# Replacing residues in a nanobody against a HEPN domain protein

The target is the pEK499-p136 HEPN domain-containing protein from Betaproteobacteria.

Target sequence: MKRPAQRGLPDQPGAFARQFVLDRLAGFEKDMGICLTPAPSKTRAGPTHAYFPALAACCGTLEYLSALYRGRINGVGWPDVARWAVRYLPQPDYGEDAVRVLVDAFRNAVAHRGIATGVWVDRNPGPDHGRRLTWKVLADSRRPSVRIVSEEGKLQSDPPWPCAYTHRVHIHLKSMSVDIREGAVQYAEDLLRETQLSDRFYGCMRQLYPQ

Starting nanobody, numbered sequentially along the chain: QVQLVESGGGPVEAGGSLRLSCAASGRTDSIIAMAWFRQAPGKEREFLSVLYFAVGFISIADSVKGRFTMSRDPAKITVYLQMNGLKPEDTAVYYCAARTKYPPLKYGNPGAYDDWGQGTQVTVSS

In silico complex, binder last:
């Protein structure tokens, strides 16, 4: 079978795919640097950061890489991110539970724009059903980068009424940024060497840049 | 491309402290991360710490965690390794390294770094 004369592919498809990912990774790194550069605060004793834009950049990048990895841009869910994370992120740090909470709860946090924290009620069937999660997002280098901790309490100063939580999601943005960067570099190298990954990448490219 | 100059090594008694410095010059805008390694006679280079400049990520190797800390000068491309509670087994040549590219290697691997300093000797006496 003769493929159409590479009409839908560049001359070196693996090398182009590798460089495409590295270029987007460079953009992600720049965005994170901006968000996590300490700034003086007139109302706080220490520096301040753009914590939720940084988390949004992390989650968006993971979803994008997972879409490229599966070969389809639309409809990325937490299982797609989990499959990418199994191969490219530290385990068990980015296990299915951590990934599911990031993906599902992240959308809820974005929908409440302007709220620094809130409580997300886990409606997934099973042993975790009904847990009430709140965020603790830090611009630091601790590991594991994403950690769900059993911690009962109430949010009292931010909400209009006391709001109970049973768990806290700790996010360590500096280490999460490096985890994503290192994983994406390995994914980019695999695009160079693995035809199946490259083929799926070009499945996404045809959706993003229709011919 | 990037030149790295270490300083601050020398002899020290067990339990003492030293502060190593590494000043970068040349194409310093290309530096992604800087790291400290050490090499004892007859051994391979051992990762000690890394700092990524864009986000300020710092990692310290478990073998020296609690005793060694890494920091940077906010005004220059200079990193420091503060070494406390020094032991005779810390005797080694200490190297500064810079990562300016993305090879498919983790930051604890010496191969991830493309520019290296000359090294500075640290000798810890009993």
């Amino acid at each position: 079978m003769k493929r159409p004369a590479q009409r839908g592919l560049p001359d070196q498809p693996g090398a182009f795919a590798r460089q495409f990912v590295l270029d987007r990774l460079a953009g992600f790194e720049k965005d994170m640097g901006i968000c996590l550069t300490p700034a003086p605060s007139k109302t706080r004793a220490g520096p301040t950061h753009a914590y939720f834009p940084a988390l949004a950049a992390c989650c968006g990048t993971l979803e994008y890489l997972s879409a490229l990895y599966r070969g389809r841009i639309n409809g990325v869910g937490w299982p797609d991110v989990a499959r990418w994370a199994v191969r490219y992120l530290p385990q068990p740090d980015y296990g299915e539970d951590a990934v599911r909470v990031l993906v599902d709860a992240f959308r809820n946090a974005v929908a409440h724009r302007g709220i620094a924290t809130g409580v997300w009620v886990d409606r997934n069937p099973g042993p975790d059903h009904g847990r009430r999660l709140t965020w603790k997002v830090l611009a630091d280098s601790r590991r594991p980068s994403v950690r769900i901790v059993s911690e009962e309490g109430k949010l009292q100063s931010d909400p209009p009424w006391p709001c109970a939580y049973t768990h806290r999601v700790h996010i360590h943005l500096k280490s999460m940024s490096v985890d994503i960067r290192e994983g994406a570099v390995q994914y980019a190298e695999d695009l160079l060497r693995e035809t199946q990954l490259s083929d799926r990448f070009y499945g996404c490219m045809r959706q993003l840049y229709p011919q | 491309q990037v030149q790295l100059v270490e300083s601050g090594g020398g002899p020290v008694e067990a339990g003492g402290s030293l502060r190593l410095s590494c000043a970068a010059s040349g194409r310093t805008d290309s530096i992604i991360a800087m790291a400290w390694f050490r090499q004892a006679p007859g051994k391979e280079r051992e990762f000690l710490s890394v700092l990524y400049f864009a986000v300020g990520f710092i990692s310290i190797a478990d073998s020296v965690k609690g005793r060694f800390t890494m920091s940077r000068d906010p005004a220059k491309i200079t990193v420091y390794l503060q070494m406390n509670g020094l032991k005779p087994e810390d005797t080694a040549v200490y190297y500064c390294a810079a990562r300016t590219k993305y090879p498919p290697l983790k930051y604890g691997n010496p191969g991830a770094y493309d520019d290296w300093g000359q090294g500075t000797q640290v000798t810890v006496s009993s």

Every structure and binding outcome here is computed, not measured in an experiment.

## 1. P104I

The first variant puts isoleucine in place of the nanobody's Pro104, a CDR3 residue that rests against target Glu189. It underperforms the starting design in silico.

The prediction gives no reliable placement on the target, so new contacts cannot be read. Proline restricts the backbone, and a more flexible residue may let the loop lose its shape. The starting sequence remains the working design.

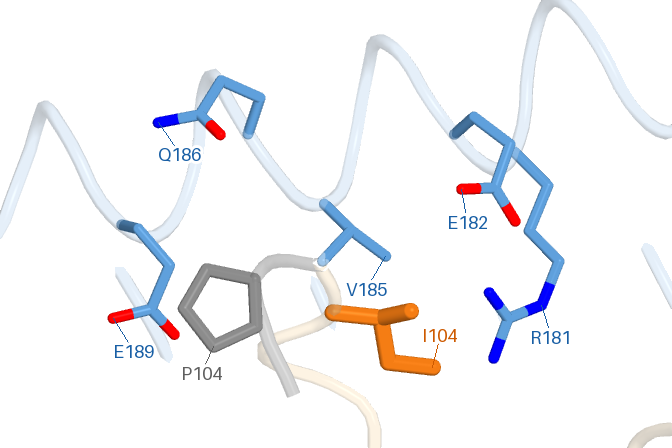
P104I near target Val185, Gln186 and Glu189, with the old side chain in gray, the new one in orange and target residues in blue. These views use one predicted model apiece and draw its polar contacts as dashes; some don't hold up in repeat predictions, and the text doesn't count them.

## 2. Y107D

Tyr107, also in CDR3, lies against Val178 on a target helix. With aspartate here, the variant underperforms the working design in silico and is set aside.

Its binding geometry is uncertain. A short, charged side chain is probably a poor substitute for an aromatic ring beside a nonpolar valine.

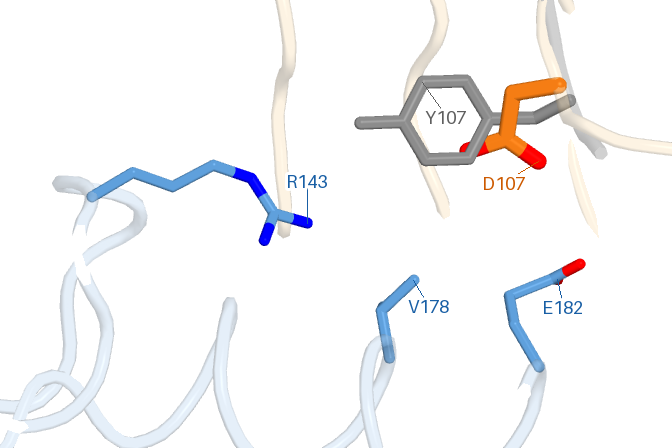
Y107D, laid onto the working design's pose, with target Arg143, Val178 and Glu182.

## 3. V55P

In CDR2, Val55 makes hydrophobic contact with target Met32 and Leu36. Its replacement by proline underperforms in silico, so valine stays.

No dependable complex emerges. Proline is also nonpolar, but it removes a backbone NH and limits the available angles, which may distort this turn.

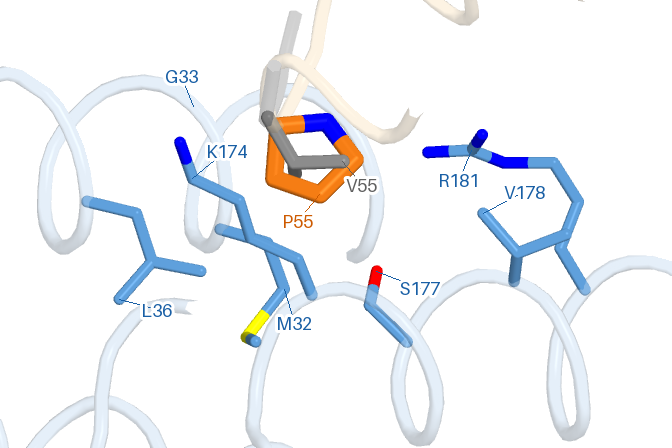
V55P among target residues including Met32, Gly33 and Leu36.

## 4. Y107F

Phenylalanine keeps the ring that nanobody Tyr107 sets against target Val178 and removes only the hydroxyl. In silico, this variant underperforms the working design and is dropped.

The nanobody cannot be placed with confidence. The hydroxyl appears to matter, although contact with valine does not explain why.

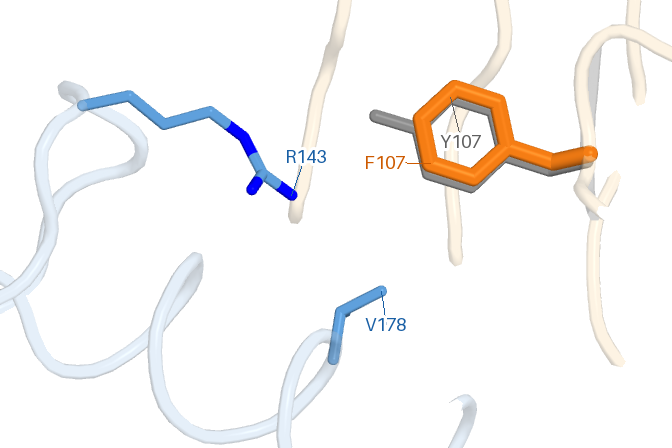
Y107F beside target Arg143 and Val178.

## 5. Y107A

Alanine trims nanobody Tyr107, the neighbor of target Val178, to a methyl group. The result underperforms in silico, leaving the working design unchanged.

The modelled arrangement is unreliable. A methyl group is likely too small to cover the surface that the ring covers.

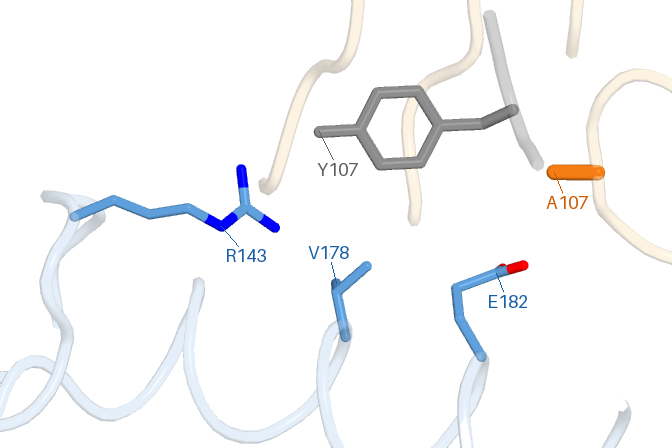
Y107A with target Arg143, Val178 and Glu182.

## 6. P103A

Pro103 in CDR3 only grazes target Val185. Changing it to alanine gives a variant that outperforms the working design in silico and takes its place.

Ala103 touches Val185 just as lightly, while nanobody Val55 gains contacts with target Lys174 and Ser177. Freeing the CDR3 backbone may let the whole nanobody settle a little differently, so it is worth looking beyond the replaced residue.

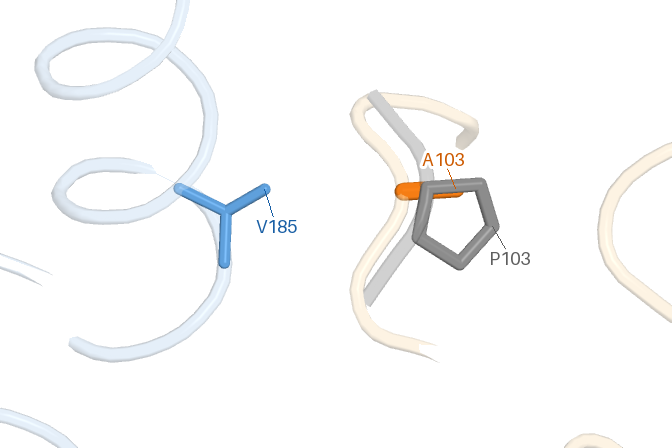
P103A next to target Val185.

## 7. K106H

Histidine replaces CDR3 Lys106, which makes marginal contact with target Glu182. The variant underperforms by a wide margin in silico, and lysine is kept.

There is no trustworthy complex to inspect. Histidine is mostly uncharged at neutral pH, so the replacement may remove an attraction to the glutamate that needs little direct contact.

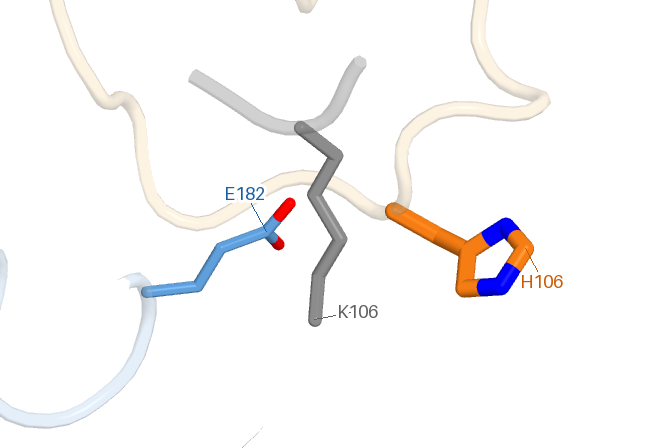
K106H next to target Glu182.

## 8. G56N and Y107S

Gly56 in CDR2, which brushes target Ser141 and Lys174, becomes asparagine, while nanobody Tyr107, against target Val178, becomes serine. Together they underperform heavily in silico, and neither is carried forward.

The predicted placement is doubtful. Losing the tyrosine could be enough, given the earlier variants, but the effect of Asn56 cannot be separated from it.

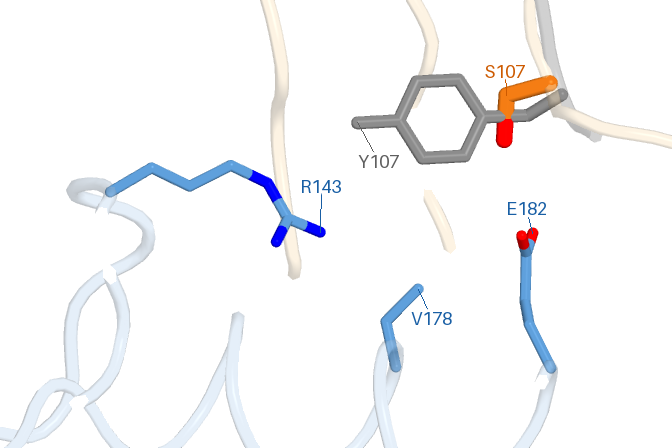
Y107S, overlaid on the working design's pose, with target Arg143, Val178 and Glu182.

## 9. Y107G

Glycine removes the whole side chain that nanobody Tyr107 presents to target Val178. In silico, the variant greatly underperforms the working design and is discarded.

No clear binding mode is predicted. Glycine probably both leaves a gap at the interface and loosens CDR3.

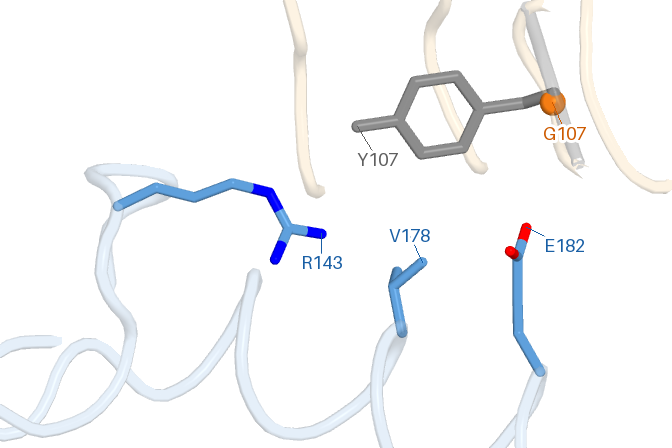
Y107G, superimposed on the working design's pose, near target Arg143, Val178 and Glu182.

## 10. A54L

Ala54 in CDR2 just reaches target Glu29 and Gly33. Leucine at this position outperforms in silico, and A54L joins P103A in the working design.

Leu54 sits firmly against both residues, and Ile32 in CDR1 gains contact with target Arg181. Meanwhile, nanobody Val55 loses contact with target Leu36, Lys174 and Ser177. A glycine leaves open space on a helix surface, and the longer leucine plausibly fills some of it, outweighing those losses.

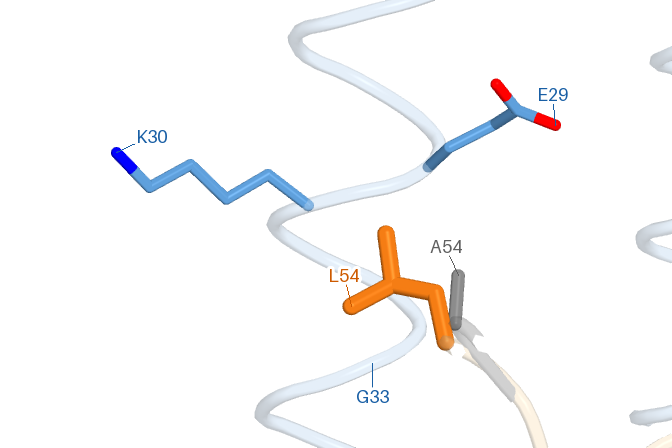
A54L with target Glu29, Lys30 and Gly33.

## 11. Y102S

In the working design, CDR3 Tyr102 hydrogen-bonds to target Glu29 and contacts Leu22, Leu25, Arg181 and Val185. The variant with serine here outperforms it in silico and becomes the new working design.

Ser102 forms a hydrogen bond to Arg181 and keeps the Val185 contact, giving up the others. A small polar group may fit beside the arginine better than a bulky ring does. Touching more residues does not always mean better predicted binding.

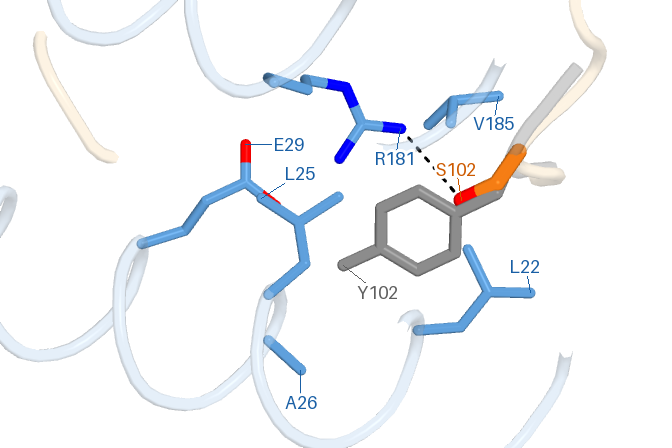
Y102S among target residues including Glu29, Arg181 and Val185.

## 12. I32T and V55H

Threonine replaces nanobody Ile32, which leans on target Arg181. Histidine replaces nanobody Val55, which in the current model meets target Met32 and, once again, Leu36. This pair underperforms sharply in silico and is not kept.

The complex is too uncertain to yield contacts. Both replacements make a hydrophobic contact residue more polar, and either or both could be responsible.

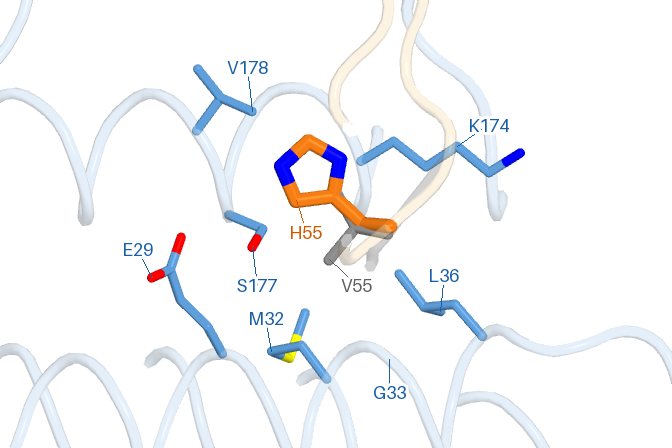
V55H, laid onto the working design's pose, with target residues including Met32 and Leu36.

## 13. A103R and L105I

In CDR3, Ala103 becomes arginine and Leu105 becomes isoleucine. The old residues lightly touch target Val185 and Glu182, respectively. In silico the variant outperforms the working design, so both replacements are carried forward.

Arg103 still only skims Val185, and Ile105 has no consistent target contact. Nanobody Pro104 gains contact with Val185. Target Glu182 loses its hydrogen bond to nanobody Tyr52 and its salt bridge to nanobody Arg99, but Arg99 is also no longer close to the like charge of target Arg181.

A shift in the loop may trade those polar bonds for closer packing and less repulsion. Neither replacement can be credited alone.

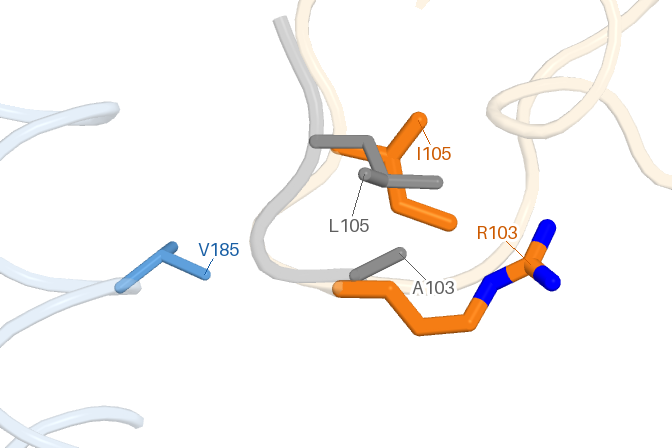
A103R and L105I with target Val185.

## 14. F57Q

Phe57 in CDR2 nestles between the target's loop residues Ser141 and Arg143 and its helix residues Lys174, Ser175 and Val178. With glutamine instead, the variant underperforms severely in silico, so phenylalanine stays.

The prediction settles on no credible interface. A flexible amide probably cannot reproduce the broad, flat surface that spans loop and helix.

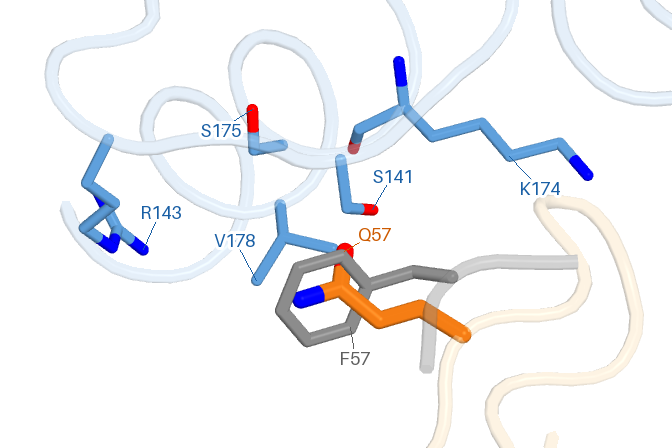
F57Q with target Ser141, Arg143, Lys174, Ser175 and Val178.

## 15. Y52L

Leucine takes the place of CDR2 Tyr52, which lies along target Val178 and Arg181. It underperforms by a large margin in silico and is rejected.

The new contacts cannot be established. Hydrophobic character alone seems insufficient, perhaps because a flat ring fits against valine and arginine better than a branched chain does.

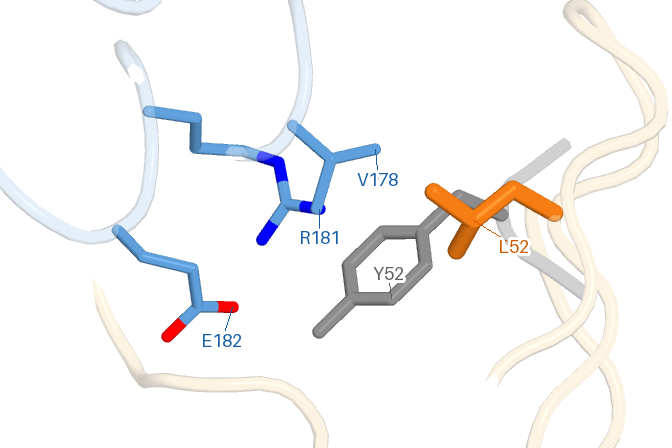
Y52L beside target Val178, Arg181 and Glu182.

## 16. Y107T

Nanobody Tyr107 now contacts both Val178 and Glu182 of the target. A threonine replacement strongly underperforms in silico, and the working design stands.

The variant's position on the target is unresolved. Threonine has a hydroxyl, but likely lacks the reach and surface of tyrosine.

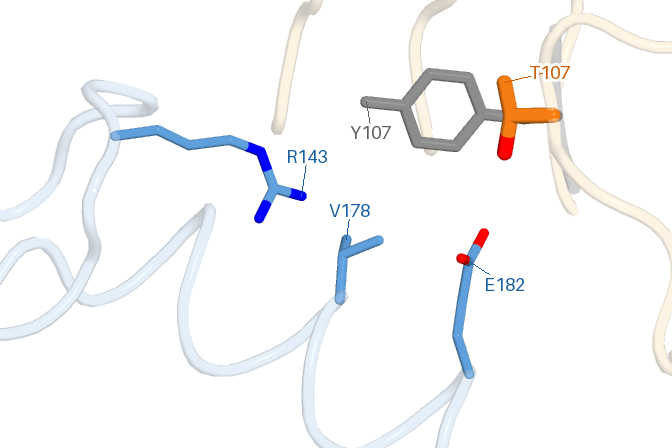
Y107T, overlaid on the working design's pose, near target Arg143, Val178 and Glu182.

## 17. G56S and Y107N

Serine replaces nanobody Gly56, in faint contact with target Ser141 and Lys174, and asparagine replaces nanobody Tyr107, against target Val178 and Glu182. In silico, the combination greatly underperforms the working design and is dropped.

No convincing complex is predicted. Loss of the tyrosine is a plausible cause, while the contribution of Ser56 remains unknown.

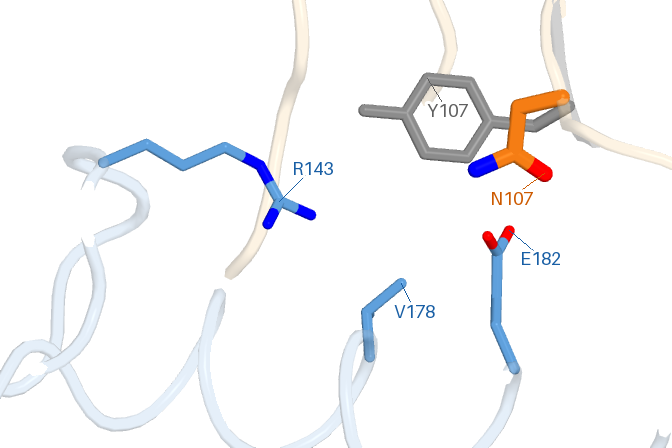
Y107N, superimposed on the working design's pose, with target Arg143, Val178 and Glu182.

## What the predictions favor

The best design overall is: QVQLVESGGGPVEAGGSLRLSCAASGRTDSIIAMAWFRQAPGKEREFLSVLYFLVGFISIADSVKGRFTMSRDPAKITVYLQMNGLKPEDTAVYYCAARTKSRPIKYGNPGAYDDWGQGTQVTVSS

It carries A54L, Y102S, P103R and L105I, far outperforms the starting design in silico, and has a confidently predicted interface.

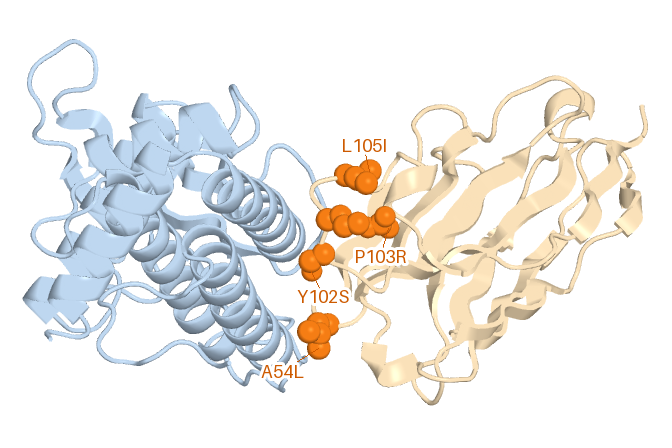
The final complex, with the target in pale blue, the nanobody in pale orange and side chains that differ from the start as orange spheres.

The predictions favor aromatic side chains around target Val178, supplied by nanobody Tyr52, Phe57 and Tyr107. At position 107, even phenylalanine falls short of tyrosine. Nearby, the backbone of nanobody Ile58 hydrogen-bonds to target Ser141.

Aliphatic nanobody residues extend this core: Leu54 against target Glu29 and Lys30, Val55 against target Met32, and Ile32 against target Arg181. In CDR3, the predictions favor a small polar Ser102 bonded to target Arg181, and a rigid Pro104 against target Val185, Gln186 and Glu189. Positions 103 and 105 have little target contact and accept some change.

The predictions argue against removing the core aromatics, replacing Pro104 with isoleucine, putting proline at 55, or making positions 32 and 55 polar together. They also favor keeping Lys106, whose positive charge may matter even though it scarcely touches the target.